The target was a glutaredoxin family protein from Sphingobacterium, or possibly one domain of it.

Target sequence: MARIIKFEKNDCVPCAQVSAYLDNKGVSYETVNPFDEPELAVKFKVRTVPTVIVLEGEEVKHRVIGFKPQELDEAISQ

Starting nanobody, numbered sequentially along the chain: QVQLQESGGGLVQAGGSLRLSCTASGRTLRNYIVGWFRQAPGKDREFVAAIIVRAGVSDNAGSVKGRFTISRDNAKNTVYLQMNSLKPEDTAVYYCAAISEFNYDKSEDYDYWGQGTQVTVSS

Predicted structure:
Amino acid sequence: MARIIKFEKNDCVPCAQVSAYLDNKGVSYETVNPFDEPELAVKFKVRTVPTVIVLEGEEVKHRVIGFKPQELDEAISQ
Amino acid sequence: QVQLQESGGGLVQAGGSLRLSCTASGRTLRNYIVGWFRQAPGKDREFVAAIIVRAGVSDNAGSVKGRFTISRDNAKNTVYLQMNSLKPEDTAVYYCAAISEFNYDKSEDYDYWGQGTQVTVSS
Repeated sequence: MARIIKFEKNDCVPCAQVSAYLDNKGVSYETVNPFDEPELAVKFKVRTVPTVIVLEGEEVKHRVIGFKPQELDEAISQ
Repeated sequence: QVQLQESGGGLVQAGGSLRLSCTASGRTLRNYIVGWFRQAPGKDREFVAAIIVRAGVSDNAGSVKGRFTISRDNAKNTVYLQMNSLKPEDTAVYYCAAISEFNYDKSEDYDYWGQGTQVTVSS
């Protein structure tokens, strides 16, 4: 089963745009603030927010940096 | 406002070690990510390493993984870059910089910069 993690912070306009887009698509995802969980961010090589990671098992299948609807569509379609 | 001052650069033989320091005044670094960048003559400024100061969690560029270690001393408002197993290719001006946003591998996004310190590695 795919696991979707959205790295975000407070007061981040593109983070809110990603959330609204995913919510409108009915997608379930975890939210992580990398300042609260920096080891998790480094583990998945997340150096900027927003970043959406899609995992299958332990493998990163998709990485979407920033608010990019076409890339988000591709990431959530599988 | 944060003012950053690097120190510890110099001339060292290949295989040697140096420790760079980045000391801040004006504000504590606790709420910042501190990055180290380097620039060799004729090249672009390159990300070396960063530390999320509040957590003490660090991230290194692949080119220096296993050789460089970034650390902090909150009491001294200082971040260190320990450089081991130095190679001539590590010769550059090294800069520390601070950013409060989570976007730390792009030099153009950093808010505060030190003046730089020269590291020269002879063969």

All structures and binding outcomes were computed predictions, and none was tested by experiment.

The first candidate carried tyrosine in place of Ile52 in CDR2 and glutamate in place of Asp105 in CDR3. Ile52 had packed against target Phe35 and Pro38, and Asp105 had formed a salt bridge with target Arg47. The predicted verdict was improved binding, and this candidate became the parent. Tyr52 also reached target Pro34, Glu105 kept the salt bridge, and neighboring contacts rearranged. The larger ring may have helped, but neither substitution could be credited alone.

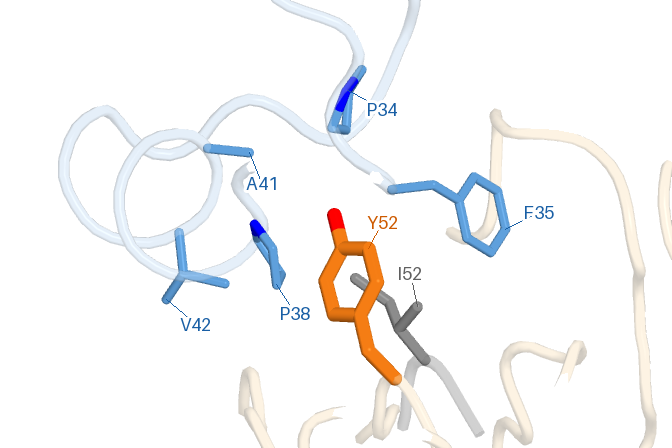
Tyrosine in place of Ile52 near target Pro34, Phe35 and Pro38, with the old side chain gray, the new one orange and target residues blue. Only one of the repeated predictions is pictured each time, with dashes for its possible hydrogen bonds; the text counts only contacts that most of the models share.

The next candidate had phenylalanine in place of Ile33 in CDR1, which packed against target Phe35, and lysine in place of Ser100 in CDR3, which only grazed it. In the prediction, this looked like a step backward. Both new residues met Phe35 much as before. Hydrogen bonds appeared elsewhere, but binder Tyr52, Asn60 and Asn103 each lost a contact, suggesting that the added bulk shifted the fit.

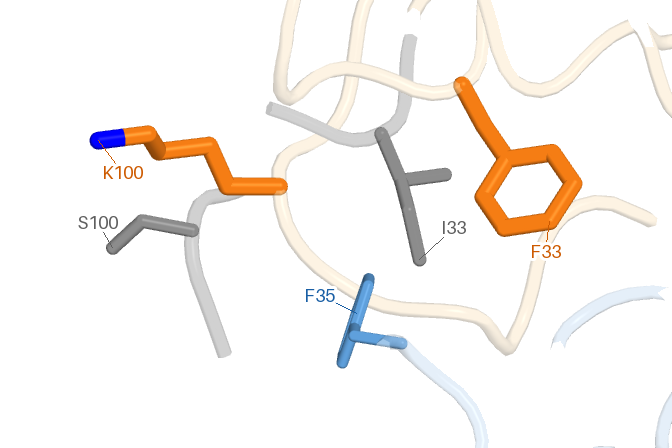
Phenylalanine in place of Ile33 and lysine in place of Ser100, with target Phe35.

Serine was then tried in place of Asp59, a CDR2 residue that lay against target Val42 and formed a salt bridge with Arg47. Predicted binding went down sharply. No reliable complex emerged, probably because a neutral hydroxyl could not replace the carboxylate's pairing with arginine.

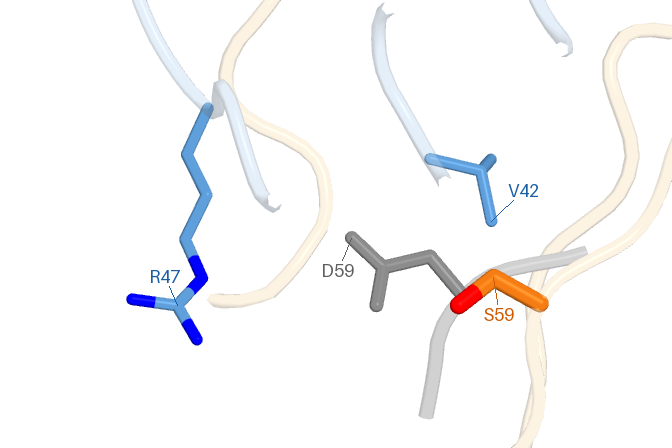
Serine in place of Asp59, with target Val42 and Arg47.

Threonine in place of Ser100 was combined with tyrosine in place of Glu101 in CDR3. Both original residues brushed target Phe35, and Glu101 also brushed Lys9. The pair produced much weaker predicted binding. The placement became uncertain, perhaps through crowding or the loss of an acid near Lys9.

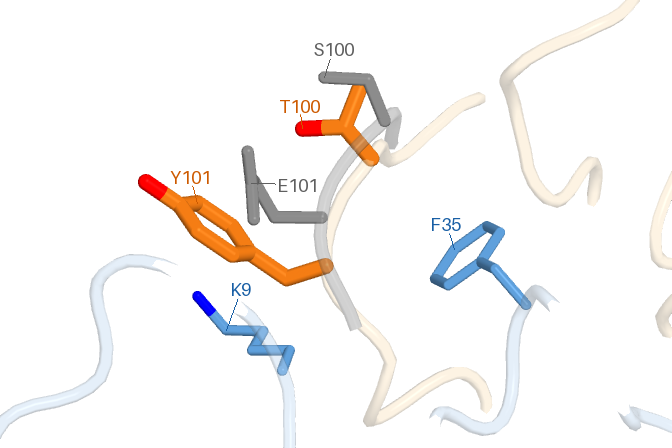
Threonine in place of Ser100 and tyrosine in place of Glu101, with target Lys9 and Phe35.

Tryptophan in place of Glu105 changed a residue that packed and paired with target Arg47. The computed verdict was greatly worsened binding. No dependable binding mode was found. Although an indole can stack on arginine, this site appeared to need the charge or smaller size of an acid.

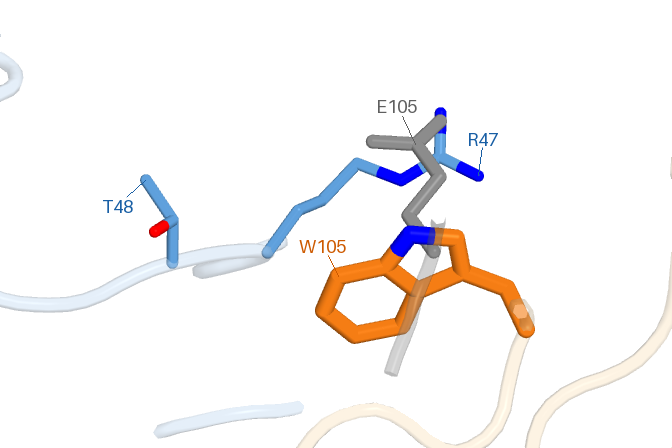
Tryptophan in place of Glu105, with target Arg47 and Thr48.

Histidine was placed next in CDR3, in place of Tyr104, which packed against target Arg47 and shared a backbone hydrogen bond with it. This looked like a long step backward in the model, and docking was unreliable. Since histidine could in principle make the same backbone bond, the larger tyrosine ring probably mattered for packing or loop shape.

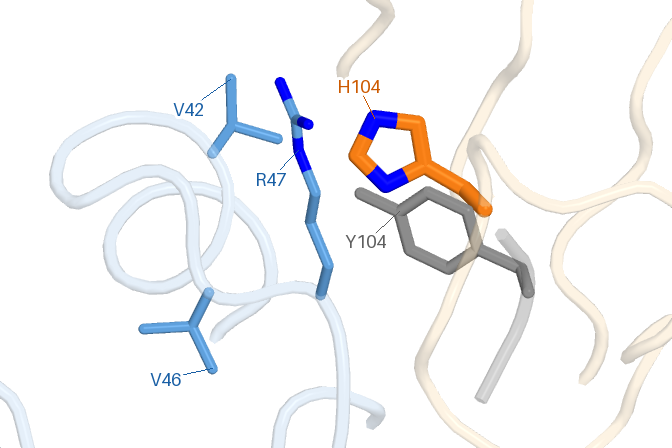
Histidine in place of Tyr104, with target Val42, Val46 and Arg47.

Methionine in place of Tyr52 exchanged the ring lying against target Pro34, Phe35 and Pro38 for a flexible chain. Predicted binding stayed about level, and the parent was retained. Met52 packed only against Pro38, while binder Phe102 regained a backbone hydrogen bond with target Val49 that the starting design had made. An aromatic ring therefore seemed dispensable at position 52.

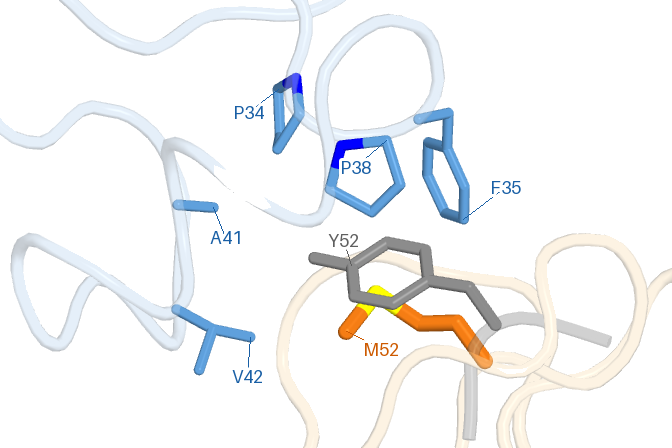
Methionine in place of Tyr52, with target Pro34, Phe35 and Pro38.

Another candidate had leucine in place of Glu101, whose contacts with target Lys9 and Phe35 were slight. The result was much weaker predicted binding, without a credible complex. Such light contacts did not explain the loss, but Glu101 had formed a salt bridge with Lys9 in the starting design, so its charge may have mattered.

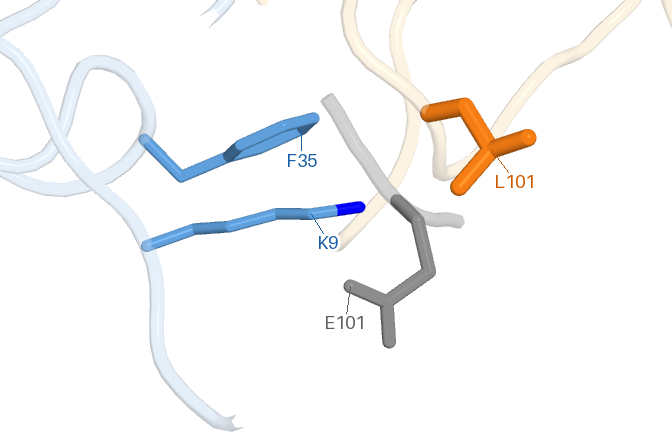
Leucine in place of Glu101, with target Lys9 and Phe35.

Serine was introduced in place of Asn103, a CDR3 residue that packed against target Thr48 and hydrogen-bonded to the Val49 backbone. The predicted verdict was improved binding, making this the new parent. Ser103 only skimmed target Arg47 and Thr48, but the backbone of binder Phe102 gained hydrogen bonds to target Thr48 and Val49. Binder Val57 lost its contact with target Val42. The smaller side chain may have let CDR3 settle against the target loop.

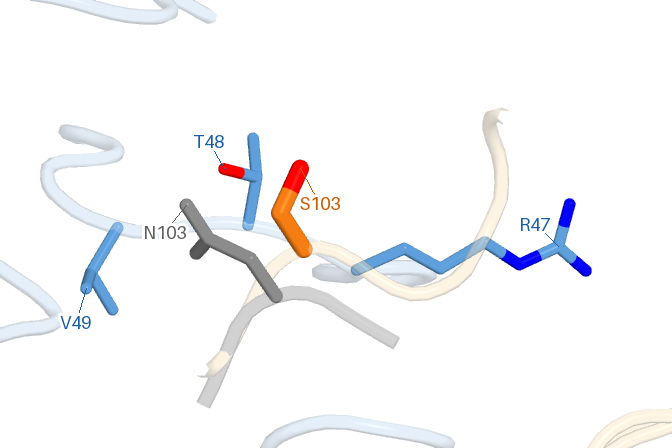
Serine in place of Asn103, with target Arg47, Thr48 and Val49.

Asparagine in place of Tyr52 was paired with lysine in place of Val57 in CDR2. Tyr52 had covered target Pro34, Phe35 and Pro38, and Val57 had touched Pro38 and Glu39. The prediction showed a major setback and no trustworthy placement. Any attraction between lysine and Glu39 apparently failed to offset the lost nonpolar packing.

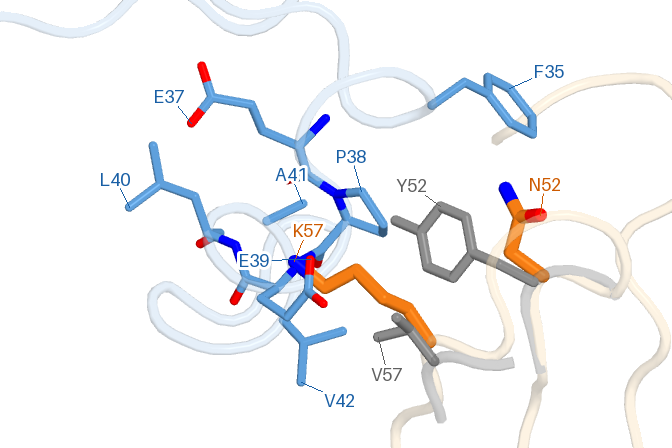
Asparagine in place of Tyr52 and lysine in place of Val57, overlaid on the parent's pose near target Phe35, Pro38 and Glu39.

Asparagine was also tested in place of Val57, which rested on the target helix at Pro38 and Glu39. Predicted binding fell steeply, leaving the complex ill defined. A polar amide probably suited the proline's hydrocarbon ring less well than valine did.

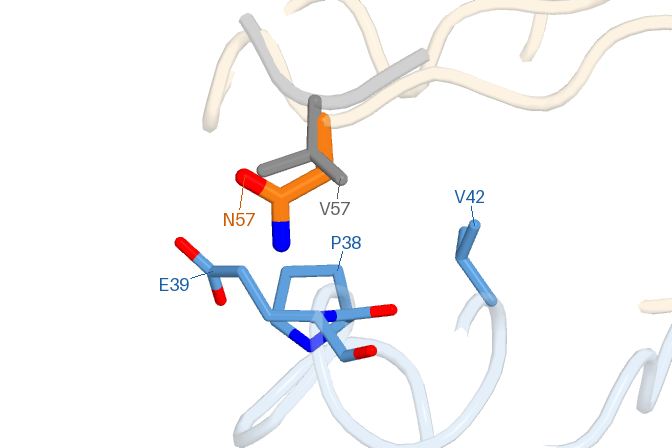
Asparagine in place of Val57, overlaid on the parent's pose near target Pro38, Glu39 and Val42.

Tryptophan in place of Asp59 put a large ring where the acid had contacted target Val42 and Arg47. This produced far weaker predicted binding. No convincing arrangement remained, suggesting that added surface could not replace the salt bridge.

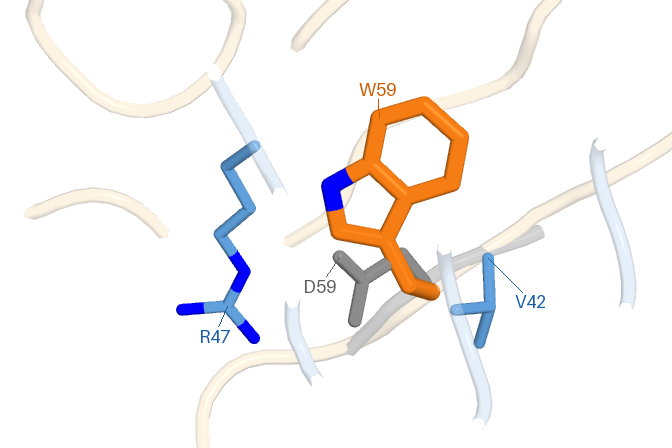
Tryptophan in place of Asp59, overlaid on the parent's pose near target Val42 and Arg47.

Serine in place of Asp59 was revisited in the Ser103 parent, where the aspartate still contacted target Val42 and Arg47. The computed verdict was again greatly worsened binding, with no reliable complex. The change in CDR3 had apparently not relieved the need for this acid.

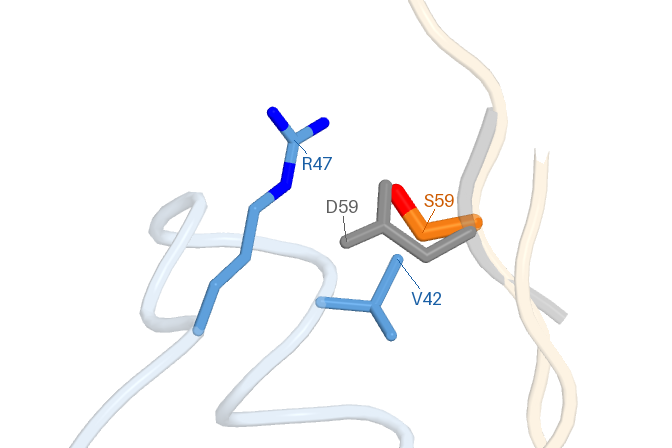
Serine in place of Asp59, overlaid on the parent's pose near target Val42 and Arg47.

Glycine in place of Asp59 removed the side chain facing target Val42 and Arg47 altogether. This too looked like a large step backward in the model, and the placement was doubtful. Large, small and absent side chains had fared alike, pointing to the missing charge as the likely common cause.

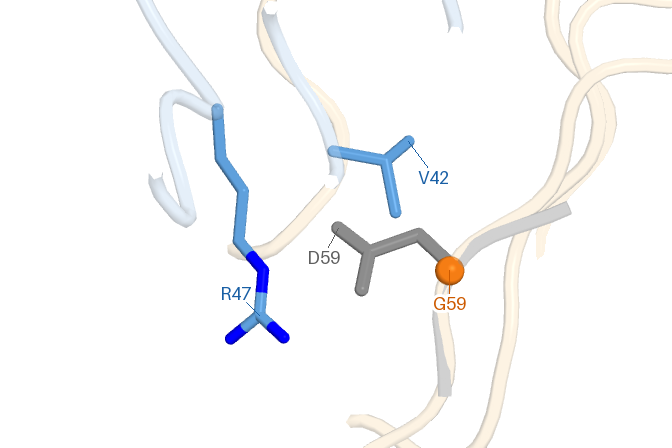
Glycine in place of Asp59, overlaid on the parent's pose near target Val42 and Arg47.

Tryptophan was then tried in place of Phe102, the CDR3 residue that packed against target Pro34, Phe35 and the loop from Val46 to Val49. Predicted binding went up, and this candidate became the parent. Trp102 additionally reached target Pro38 and Ala41, and hydrogen-bonded to the Val46 backbone instead of packing against that residue. The backbone bond to Val49 persisted, while that to Thr48 was lost. The indole probably filled the site more fully while offering a donor that phenylalanine lacked.

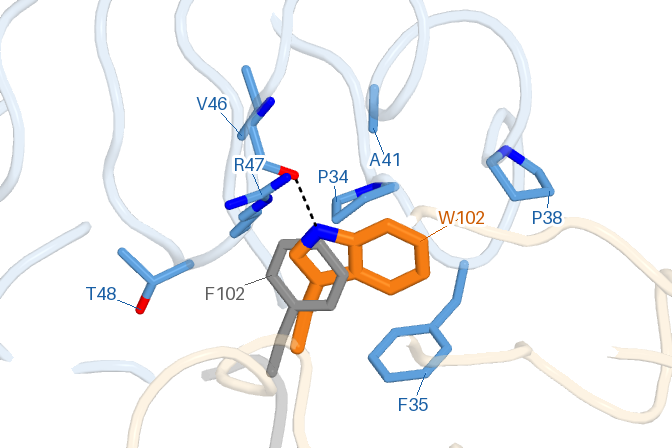
Tryptophan in place of Phe102, with target Pro34, Phe35, Pro38, Ala41 and Val46.

Glutamate in place of Ser103 was combined with glutamine in place of Glu105. In the parent, Ser103 hydrogen-bonded to target Thr48 and Glu105 paired with Arg47. The combination produced much weaker predicted binding and no dependable complex. Crowding at 103, loss of charge at 105, or both could have been responsible.

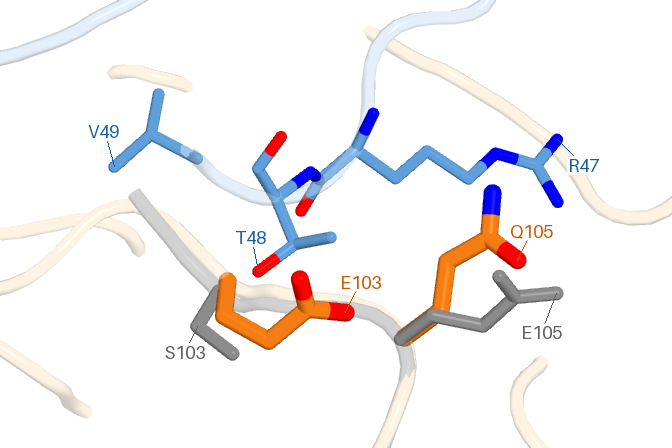
Glutamate in place of Ser103 and glutamine in place of Glu105, overlaid on the parent's pose near target Arg47, Thr48 and Val49.

Serine in place of Arg30 altered a CDR1 residue with no consistent target contact. The predicted verdict was essentially steady binding, and the parent was kept. Ser30 likewise made no lasting contact, as expected outside the interface.

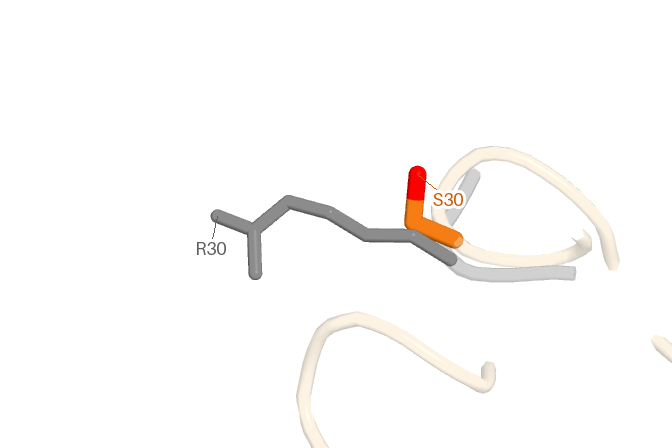
Serine in place of Arg30, with no target residue near enough to be drawn.

Asparagine in place of Tyr52 was examined alone, in a parent whose tyrosine packed against target Phe35 and Pro38. The prediction showed a severe setback, with no credible binding mode. Because isoleucine and methionine had both been accommodated, this patch appeared to require a sizable hydrophobic surface.

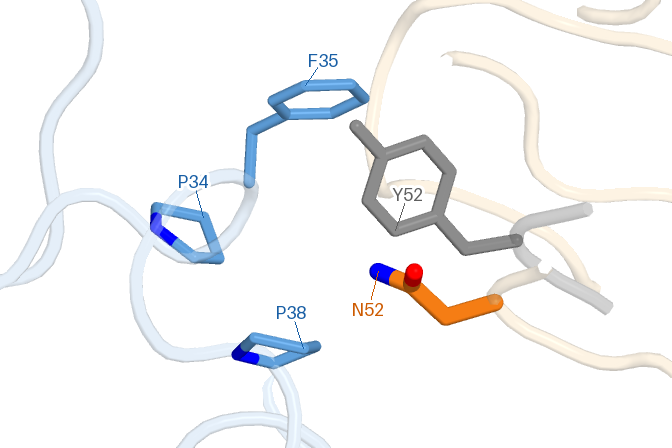
Asparagine in place of Tyr52, with target Pro34, Phe35 and Pro38.

The best design carried Tyr52, Trp102, Ser103 and Glu105. Its interface was modelled with confidence, and its predicted binding was far better than that of the starting nanobody.

Final sequence: QVQLQESGGGLVQAGGSLRLSCTASGRTLRNYIVGWFRQAPGKDREFVAAIYVRAGVSDNAGSVKGRFTISRDNAKNTVYLQMNSLKPEDTAVYYCAAISEWSYEKSEDYDYWGQGTQVTVSS

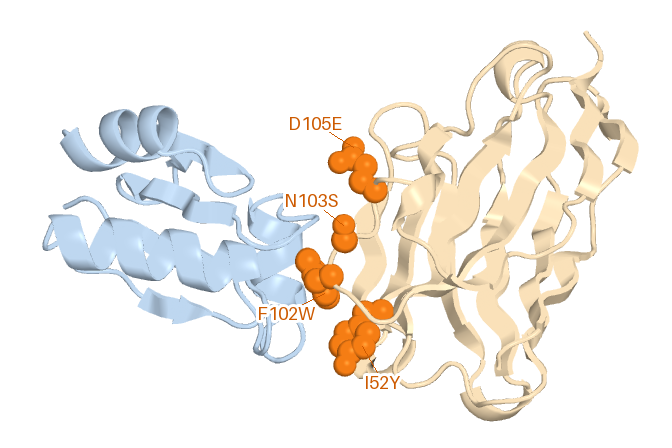
The final complex, with the target pale blue, the binder pale orange and side chains that differ from the start as orange spheres.

Overall, the predictions favored a hydrophobic center bordered by acids. Binder position 102 did best with tryptophan, spanning target Pro34, Phe35, Pro38, Ala41 and the loop around Thr48. Tyrosine or methionine at 52 and valine at 57 suited the surface around target Pro38, while binder Ile33 covered target Phe35. Target Arg47 was held by binder Asp59, an acid at 105, and Tyr104, while target Lys9 paired with binder Glu101. A small serine was preferred at 103, where it accompanied backbone bonding between CDR3 and the target loop.

The predictions disfavored removing the acids at 59, 101 or 105, placing asparagine at 52 or 57, putting histidine at 104, and enlarging positions 33 and 100 together.